Q: The target is a type III toxin-antitoxin system TenpIN family toxin from Fusobacterium.

Target sequence: MSVRLFYILTAAFYSDHQDLKEIMKKQNRPYFMYQLIVNGIEFAIPLRSHIDHNDYFFIGYSPEGDKCGIDYSKAVIITDKNRYLESTTVKIRKSEYMMIVGKEHLIKKGFLKYIKKYVKAYKIVSQGKGSSAEQAVCQYSTLQNYHNELGI

Starting minibinder sequence: SLEAELRMIWREYLREQGEGEILAEVESGADEELTERYYDEFLAEVANNDALFDRVFARLEAYRAQQ

Modelled complex:
């Protein structure tokens, strides 16, 4: 099976993961997944058109002027590609494709940096400390679901 | 890498268009900022030209399929 830059997640993904926090719910949302393996764990990161924080890879503005990008804070782990990835071809806008293709290593590097930021914030917050910003990082990140996989 | 393949496609395109001066500048590696500006212009051109996009996309998909 050829590796693609983007996938749509299956209905089975959403039904099997209903209890996870901060998971995006819109089916048909593209997820960036090319070469996103971190310590043997494969991640998929959603493309969003209304991002109001700084933890993303910027790809442009929506027609309404909102920031669009690959939102690291909403990343998910894919444990079963055959069950959780649609086989259909994913279409994104040509301008979005050209902003992303060839920059896959930058997206992964930014995601690795985000993981470190989350882990650092969590260690502080778990001790009953942490600024409001550090508390928000922990509260709104999907990484709160994956502490075992992150080794924390 | 997809980036290396895309940059190779870009240099081929510069050759096709008769942009020998730009190609020489890019291949010299002397001015990274200028090189990246030309590259960004190419990416924008690809995004706005359906025939060029289809060529670039087909090349990149073929490259990925080999990997």
């Amino acid at each position: 099976m050829s590796v693609r830059l983007f996938y749509i997640l299956t209905a089975a993904f959403y039904s099997d993961h209903q209890d996870l926090k901060e998971i995006m719910k819109k089916q048909n949302r593209p997820y960036f997944m090319y070469q996103l393996i971190v310590n043997g764990i494969e991640f998929a990161i959603p493309l969003r058109s209304h991002i109001d924080h700084n933890d993303y890879f910027f790809i442009g503005y929506s027609p309404e002027g909102d920031k669009c990008g690959i939102d690291y804070s909403k990343a998910v782990i894919i444990t079963d590609k055959n069950r959780y990835l649609e086989s259909t071809t994913v279409k994104i806008r040509k301008s979005e494709y050209m902003m992303i293709v060839g920059k896959e290593h930058l997206i992964k590097k930014g995601f690795l940096k985000y993981i470190k930021k989350y882990v650092k914030a969590y260690k502080i917050v778990s001790q009953g400390k942490g600024s409001s910003a550090e508390q928000a990082v922990c509260q709104y990140s999907t990484l709160q679901n994956y502490h075992n996989e992150l080794g924390i | 890498s997809l980036e290396a393949e895309l940059r190779m496609i870009w240099r081929e395109y510069l050759r096709e268009q008769g942009e020998g001066e730009i190609l020489a500048e890019v291949e010299s590696g002397a001015d990274e900022e200028l090189t990246e500006r030309y590259y960004d212009e190419f990416l924008a051109e690809v995004a706005n030209n359906d025939a060029l996009f289809d060529r670039v996309f087909a090349r990149l998909e073929a490259y990925r399929a080999q990997q």

A: All structures and binding effects here are computed predictions, not laboratory measurements.

Q: The binder's Phe53 sits in helix 4, against target Lys94, Tyr97 and Met98. What does F53V do?

A: It is predicted to destabilize the complex greatly, and the binder can no longer be placed reliably. Valine probably cannot fill the space the aromatic ring occupies among those side chains. The starting design stays.

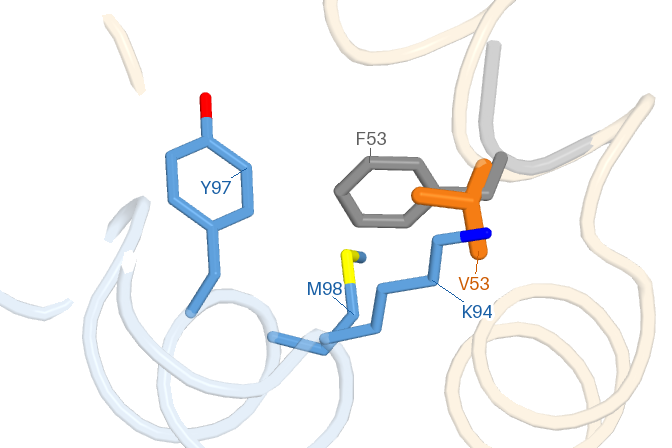
F53V, overlaid on the earlier pose, near target Lys94, Tyr97 and Met98, with the old side chain gray, the new one orange and target residues blue. Only one of the repeated predictions is pictured each time, with dashes for its possible hydrogen bonds; some don't hold up in repeat predictions, and the text doesn't count them.

Q: What about V46A, in binder helix 3, where the valine touches target Met98?

A: This variant scores above the start and becomes the best design so far. Ala46 still touches Met98, which gains a contact with binder Val56 and loses one with binder Leu6. The smaller side chain may let the helices settle differently around the methionine.

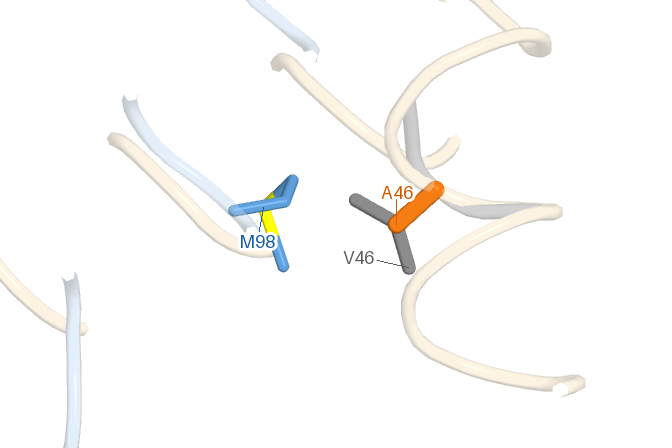
V46A beside target Met98.

Q: In Y39W+R64Q, binder Tyr39 in helix 3 has no steady target contact. Arg64 in helix 4 hydrogen-bonds to the backbone of target Val3 and lies against Val3, Arg4 and Tyr34. What happens?

A: Predicted affinity increases greatly, and both mutations are carried forward. Trp39 rests on target Gly102 and hydrogen-bonds to its backbone, while Gln64 keeps only the bond to Val3. Binder Leu2 and Glu3 gain hydrogen bonds to target Glu104, although Leu2 stops packing against it and binder Leu60 leaves target Val101.

Glycine leaves room for a broad ring, and tryptophan's NH can reach an exposed carbonyl. Removing a positive charge near target Arg4 may also help, but neither mutation is tested alone.

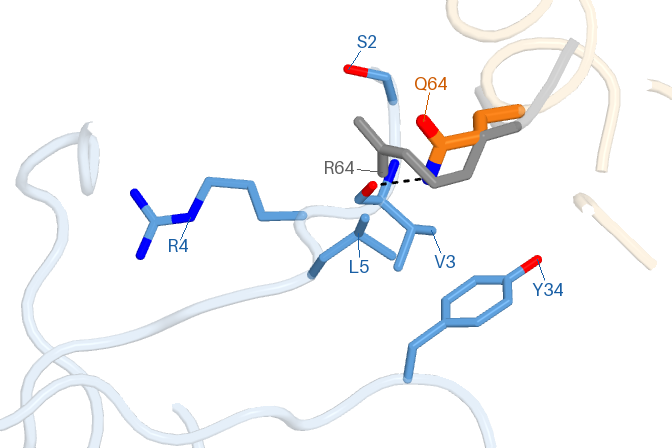
R64Q near target Val3, Arg4 and Tyr34.

Q: W39R+A47P replaces that tryptophan on target Gly102 and, in the same helix, an alanine touching target Ser95 and Met98. How does it fare?

A: It is a far poorer predicted binder, so neither mutation is kept. Arg39 only grazes target Lys103, and the hydrogen bonds to Gly102 and Glu104 disappear. Pro47 keeps the alanine's contacts and adds target Lys94. Arginine may be repelled by Lys103, and proline may distort the helix; either could be responsible.

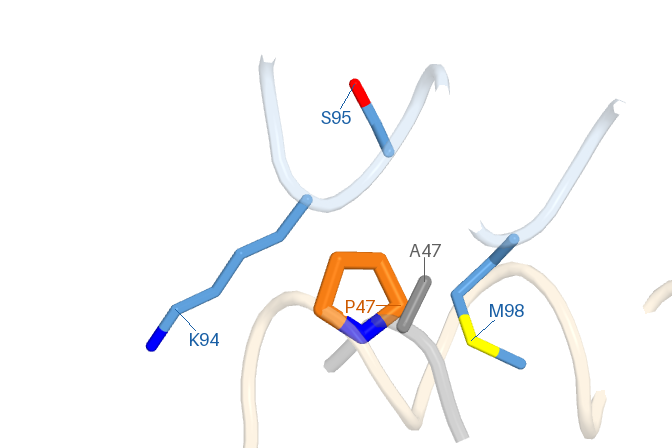
A47P beside target Lys94, Ser95 and Met98.

Q: Binder Leu60, in helix 4, leans on target Tyr97. What comes of L60V?

A: The variant scores far below the best design so far and is dropped. Val60 touches target Val101 instead of Tyr97, and binder Leu2 and Glu3 lose their hydrogen bonds to target Glu104. Leucine's reach may help seat this helix, with consequences elsewhere in the interface.

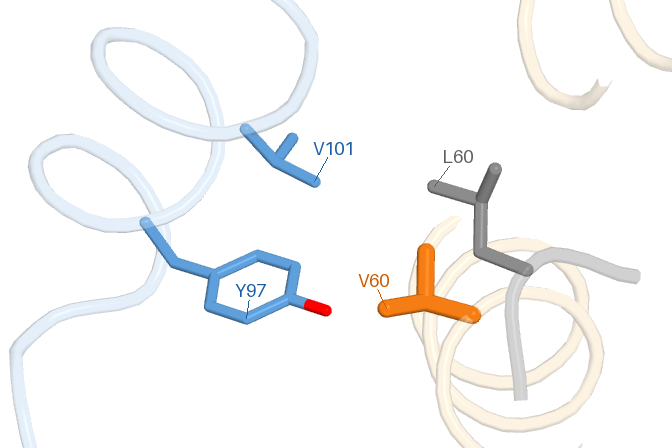
L60V near target Tyr97 and Val101.

Q: V56E+E61D also changes helix 4, where binder Val56 contacts target Met98 and Glu61 hydrogen-bonds to target Ser2. What is the prediction?

A: The pair strongly destabilizes the modelled complex, leaving no dependable binding arrangement, and is set aside. Glutamate would put a charge against a nonpolar methionine, and the shorter aspartate may fall short of Ser2. Their effects cannot be separated.

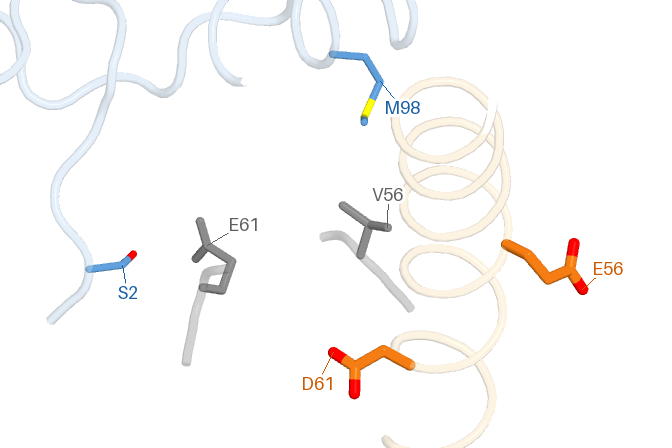
V56E+E61D, overlaid on the earlier pose, near target Ser2 and Met98.

Q: Binder Leu6, in helix 1, now touches target Met98 and Val101. Trp39 sits on target Gly102, and Ala47 meets target Ser95 and Met98. What does L6M+W39H+A47D do?

A: Predicted affinity decreases sharply, and none of these is kept. The binder's position becomes uncertain, so any explanation is tentative. Histidine offers less surface than tryptophan, and aspartate may be costly to bury beside Met98. The methionine's role is unclear.

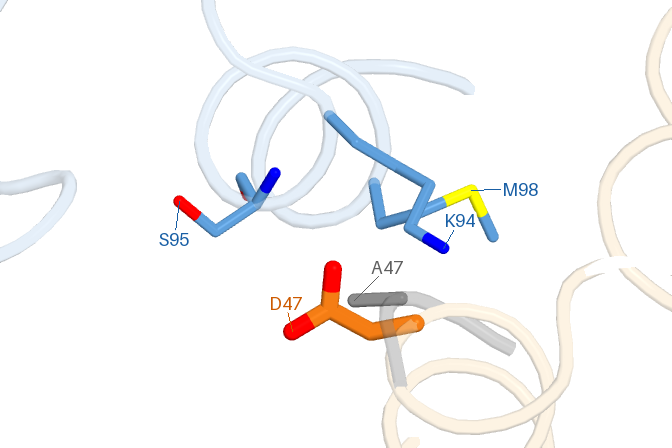
A47D beside target Lys94, Ser95 and Met98.

Q: L6A+A44V+F57V changes the same leucine on target Met98 and Val101, a helix 3 alanine with no steady target contact, and a helix 4 phenylalanine against target Tyr97. Where does it land?

A: It scores above the best design so far and takes its place. Neither Ala6 nor Val44 steadily touches the target, while Val57 still meets Tyr97. Binder Glu36 gains a salt bridge to target Lys103, binder Leu2 reaches target Val3, and binder Leu60 regains target Val101. Less bulk may allow closer seating, though no single mutation can be credited.

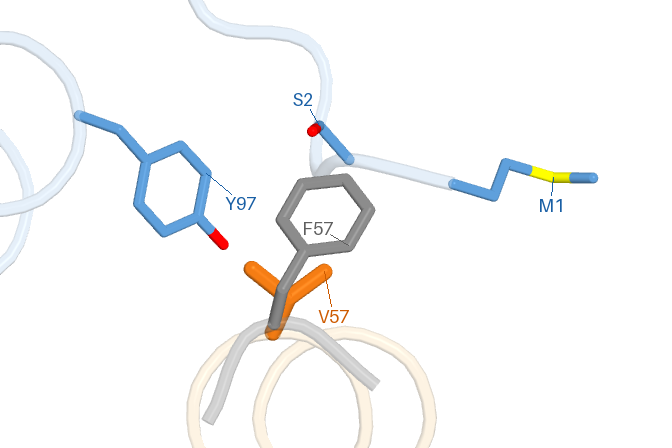
F57V near target Met1, Ser2 and Tyr97.

Q: And V26A, in binder helix 2, where the valine makes no lasting target contact?

A: Predicted affinity is essentially unchanged, and Val26 stays. Alanine makes no steady contact either, which probably explains the indifference.

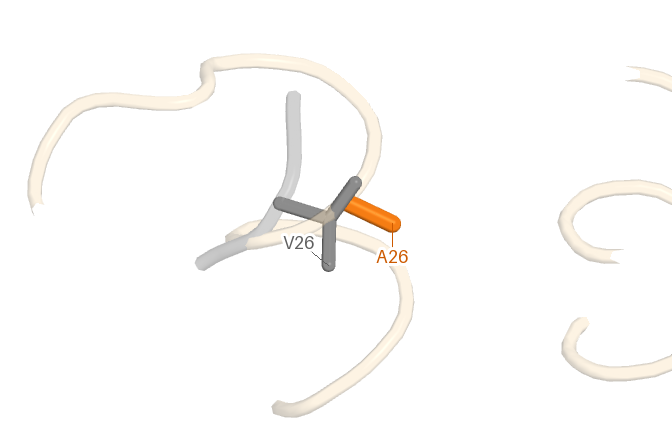
V26A, with no target residue close enough to draw.

Q: Binder Ala47 now lies against target Lys94, Ser95 and Met98, and Val56 against Met98. How does A47Y+V56W compare?

A: It is a much poorer predicted binder, with no trustworthy placement, and is not kept. Both sites already reach the target with small side chains, so large rings plausibly crowd Met98 and hold the helices away.

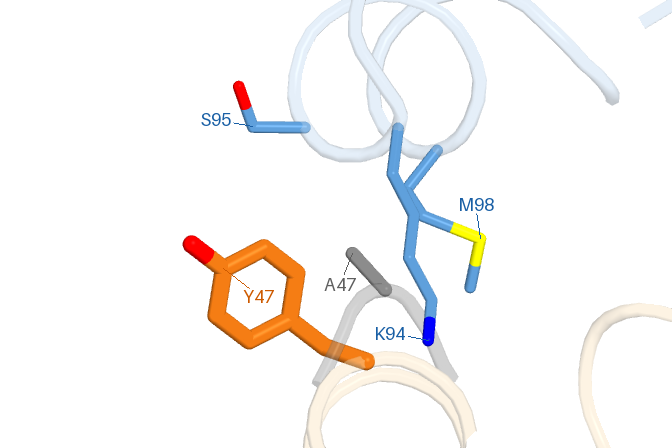
A47Y beside target Lys94, Ser95 and Met98.

Q: F53W+V56F+L60W runs along binder helix 4. Phe53 contacts target Lys94, Tyr97 and Met98, Val56 contacts Met98, and Leu60 contacts Tyr97 and target Val101. What follows?

A: Predicted affinity decreases greatly, and the best design so far stands. No reliable arrangement emerges. The face stays hydrophobic, but enlarging it on successive turns may spoil its fit to the target helix.

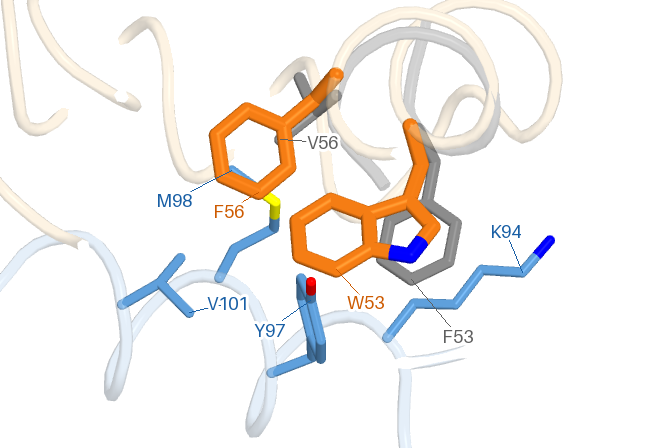
F53W and V56F, overlaid on the earlier pose, near target Lys94, Tyr97, Met98 and Val101.

Q: Binder Ala24, in helix 2, has no steady contact with the target. What does A24S change?

A: The variant scores about level with the best design so far and is not adopted. Ser24 also stays clear of the target, so its hydroxyl presumably adds nothing to the interface.

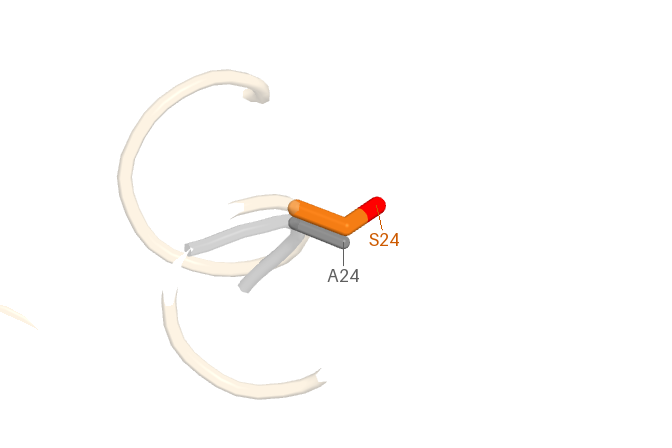
A24S, with no target residue close enough to draw.

Q: What about F53Q, replacing the binder's ring against target Lys94, Tyr97 and Met98?

A: It is predicted to destabilize the complex severely, so Phe53 remains. The binder has no well-defined position. Glutamine is longer than valine but polar, and the two single mutations together suggest that this site needs a broad nonpolar surface.

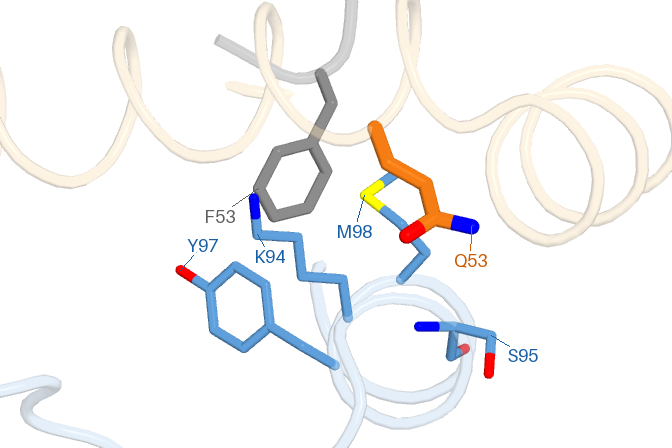
F53Q among target Lys94, Ser95, Tyr97 and Met98.

Q: Binder Leu2, in the opening loop, touches target Val3 and Tyr34 and forms a backbone hydrogen bond with target Glu104. Leu60 rests on target Tyr97 and Val101. How does L2M+L60A fare?

A: It scores below the best design so far and is dropped. Met2 keeps the leucine's contacts and adds target Leu5 and Val101. Ala60 only brushes Val3 and Tyr97, and binder Ala47 loses target Met98. As with L60V, shortening position 60 probably costs useful packing. The drop is milder here, perhaps because methionine partly compensates, but the variants come from different parent designs.

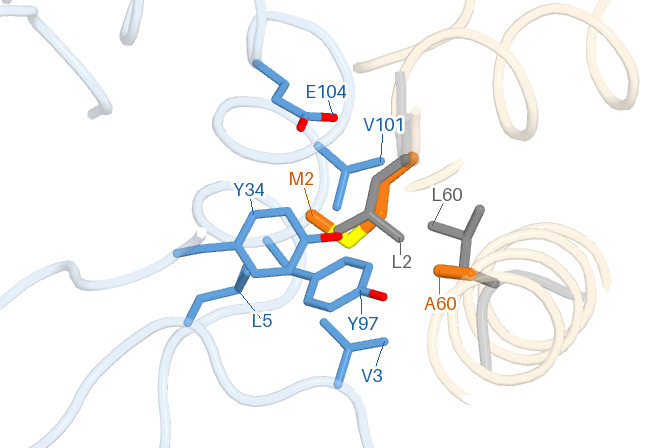
L2M+L60A near target Val3, Leu5, Tyr34, Tyr97, Val101 and Glu104.

Q: In binder helix 3, Glu36 forms a salt bridge with target Lys103, and Phe42 grazes target Met98. What happens with E36M+F42L+L60P, which also replaces the leucine on target Tyr97 and Val101?

A: Predicted affinity decreases steeply, and the variant is discarded. Its placement is too uncertain to read contacts from. Methionine cannot form the salt bridge, proline may break helix 4, and losing Phe42 could disturb the binder's own packing.

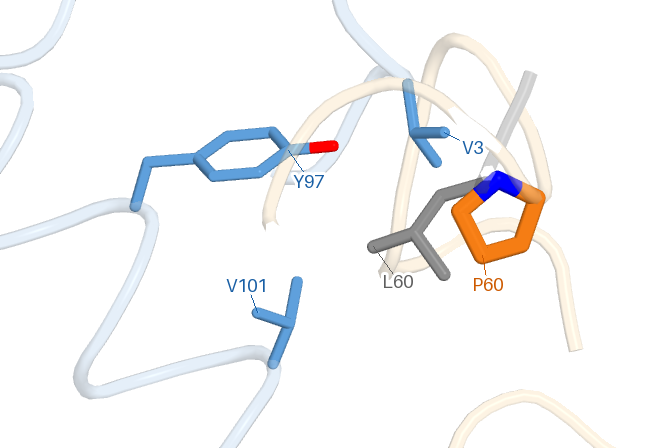
L60P, overlaid on the earlier pose, near target Val3, Tyr97 and Val101.

Q: Binder Ser1, in the opening loop, just brushes target Glu104. In helix 4, Asp50 forms a salt bridge with target Lys94, and Val57 touches target Tyr97. What does S1N+D50I+V57R do?

A: It scores far below the best design so far, with no credible binding position, and is not kept. Isoleucine removes the charge paired with Lys94, and arginine puts a long, charged side chain where nonpolar ones have fitted. Either may matter, and the asparagine's effect is unknown.

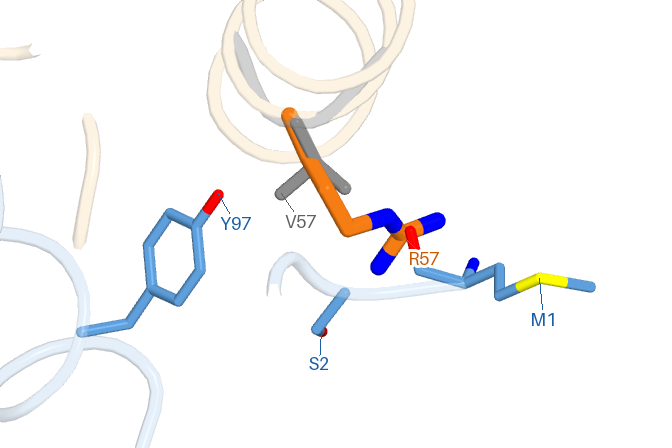
V57R, overlaid on the earlier pose, near target Met1, Ser2 and Tyr97.

Q: Which design is best overall?

A: The one carrying L6A+Y39W+A44V+V46A+F57V+R64Q. It is a far better predicted binder than the start, and its interface is modelled with confidence.

Final sequence: SLEAEARMIWREYLREQGEGEILAEVESGADEELTERYWDEFLVEAANNDALFDRVVARLEAYQAQQ

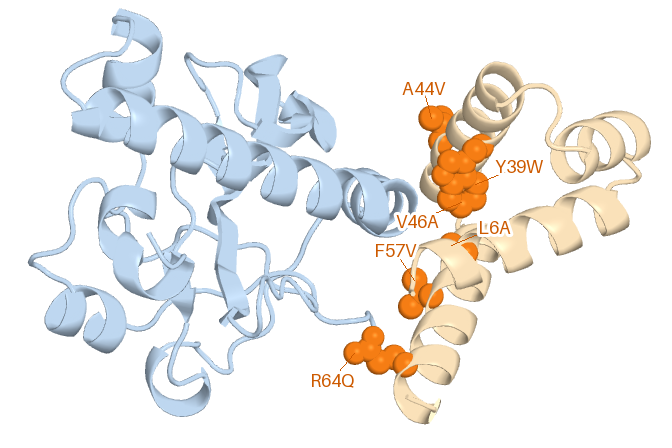
The final complex, with the target pale blue, the binder pale orange and side chains that differ from the start as orange spheres.

Q: What does this target want from a binder?

A: The predictions favor a close nonpolar fit around target Tyr97, Met98 and Val101. On the binder, that means phenylalanine at 53, leucine at 60, small residues at 46 and 47, and valine at 56 and 57, with Leu43 and Trp39 covering target Gly102. Single mutations support the choices at 46, 53 and 60; the others rest on combined mutations or modelled contacts.

Around that patch, the favored design pairs binder Asp50 with target Lys94, and binder Glu36 and Asp40 with target Lys103. Binder Leu2 and Glu3 hydrogen-bond to target Glu104, with Glu3 also reaching His105. Binder Glu61 bonds to the backbone of target Ser2 and Val3, and binder Gln64 to target Tyr34.

The predictions disfavor shrinking binder positions 53 or 60, and combinations that crowd Met98 with larger rings, bring charge onto the nonpolar face or put proline in the contacting helices. The small changes at binder positions 24 and 26, away from the target, make little predicted difference.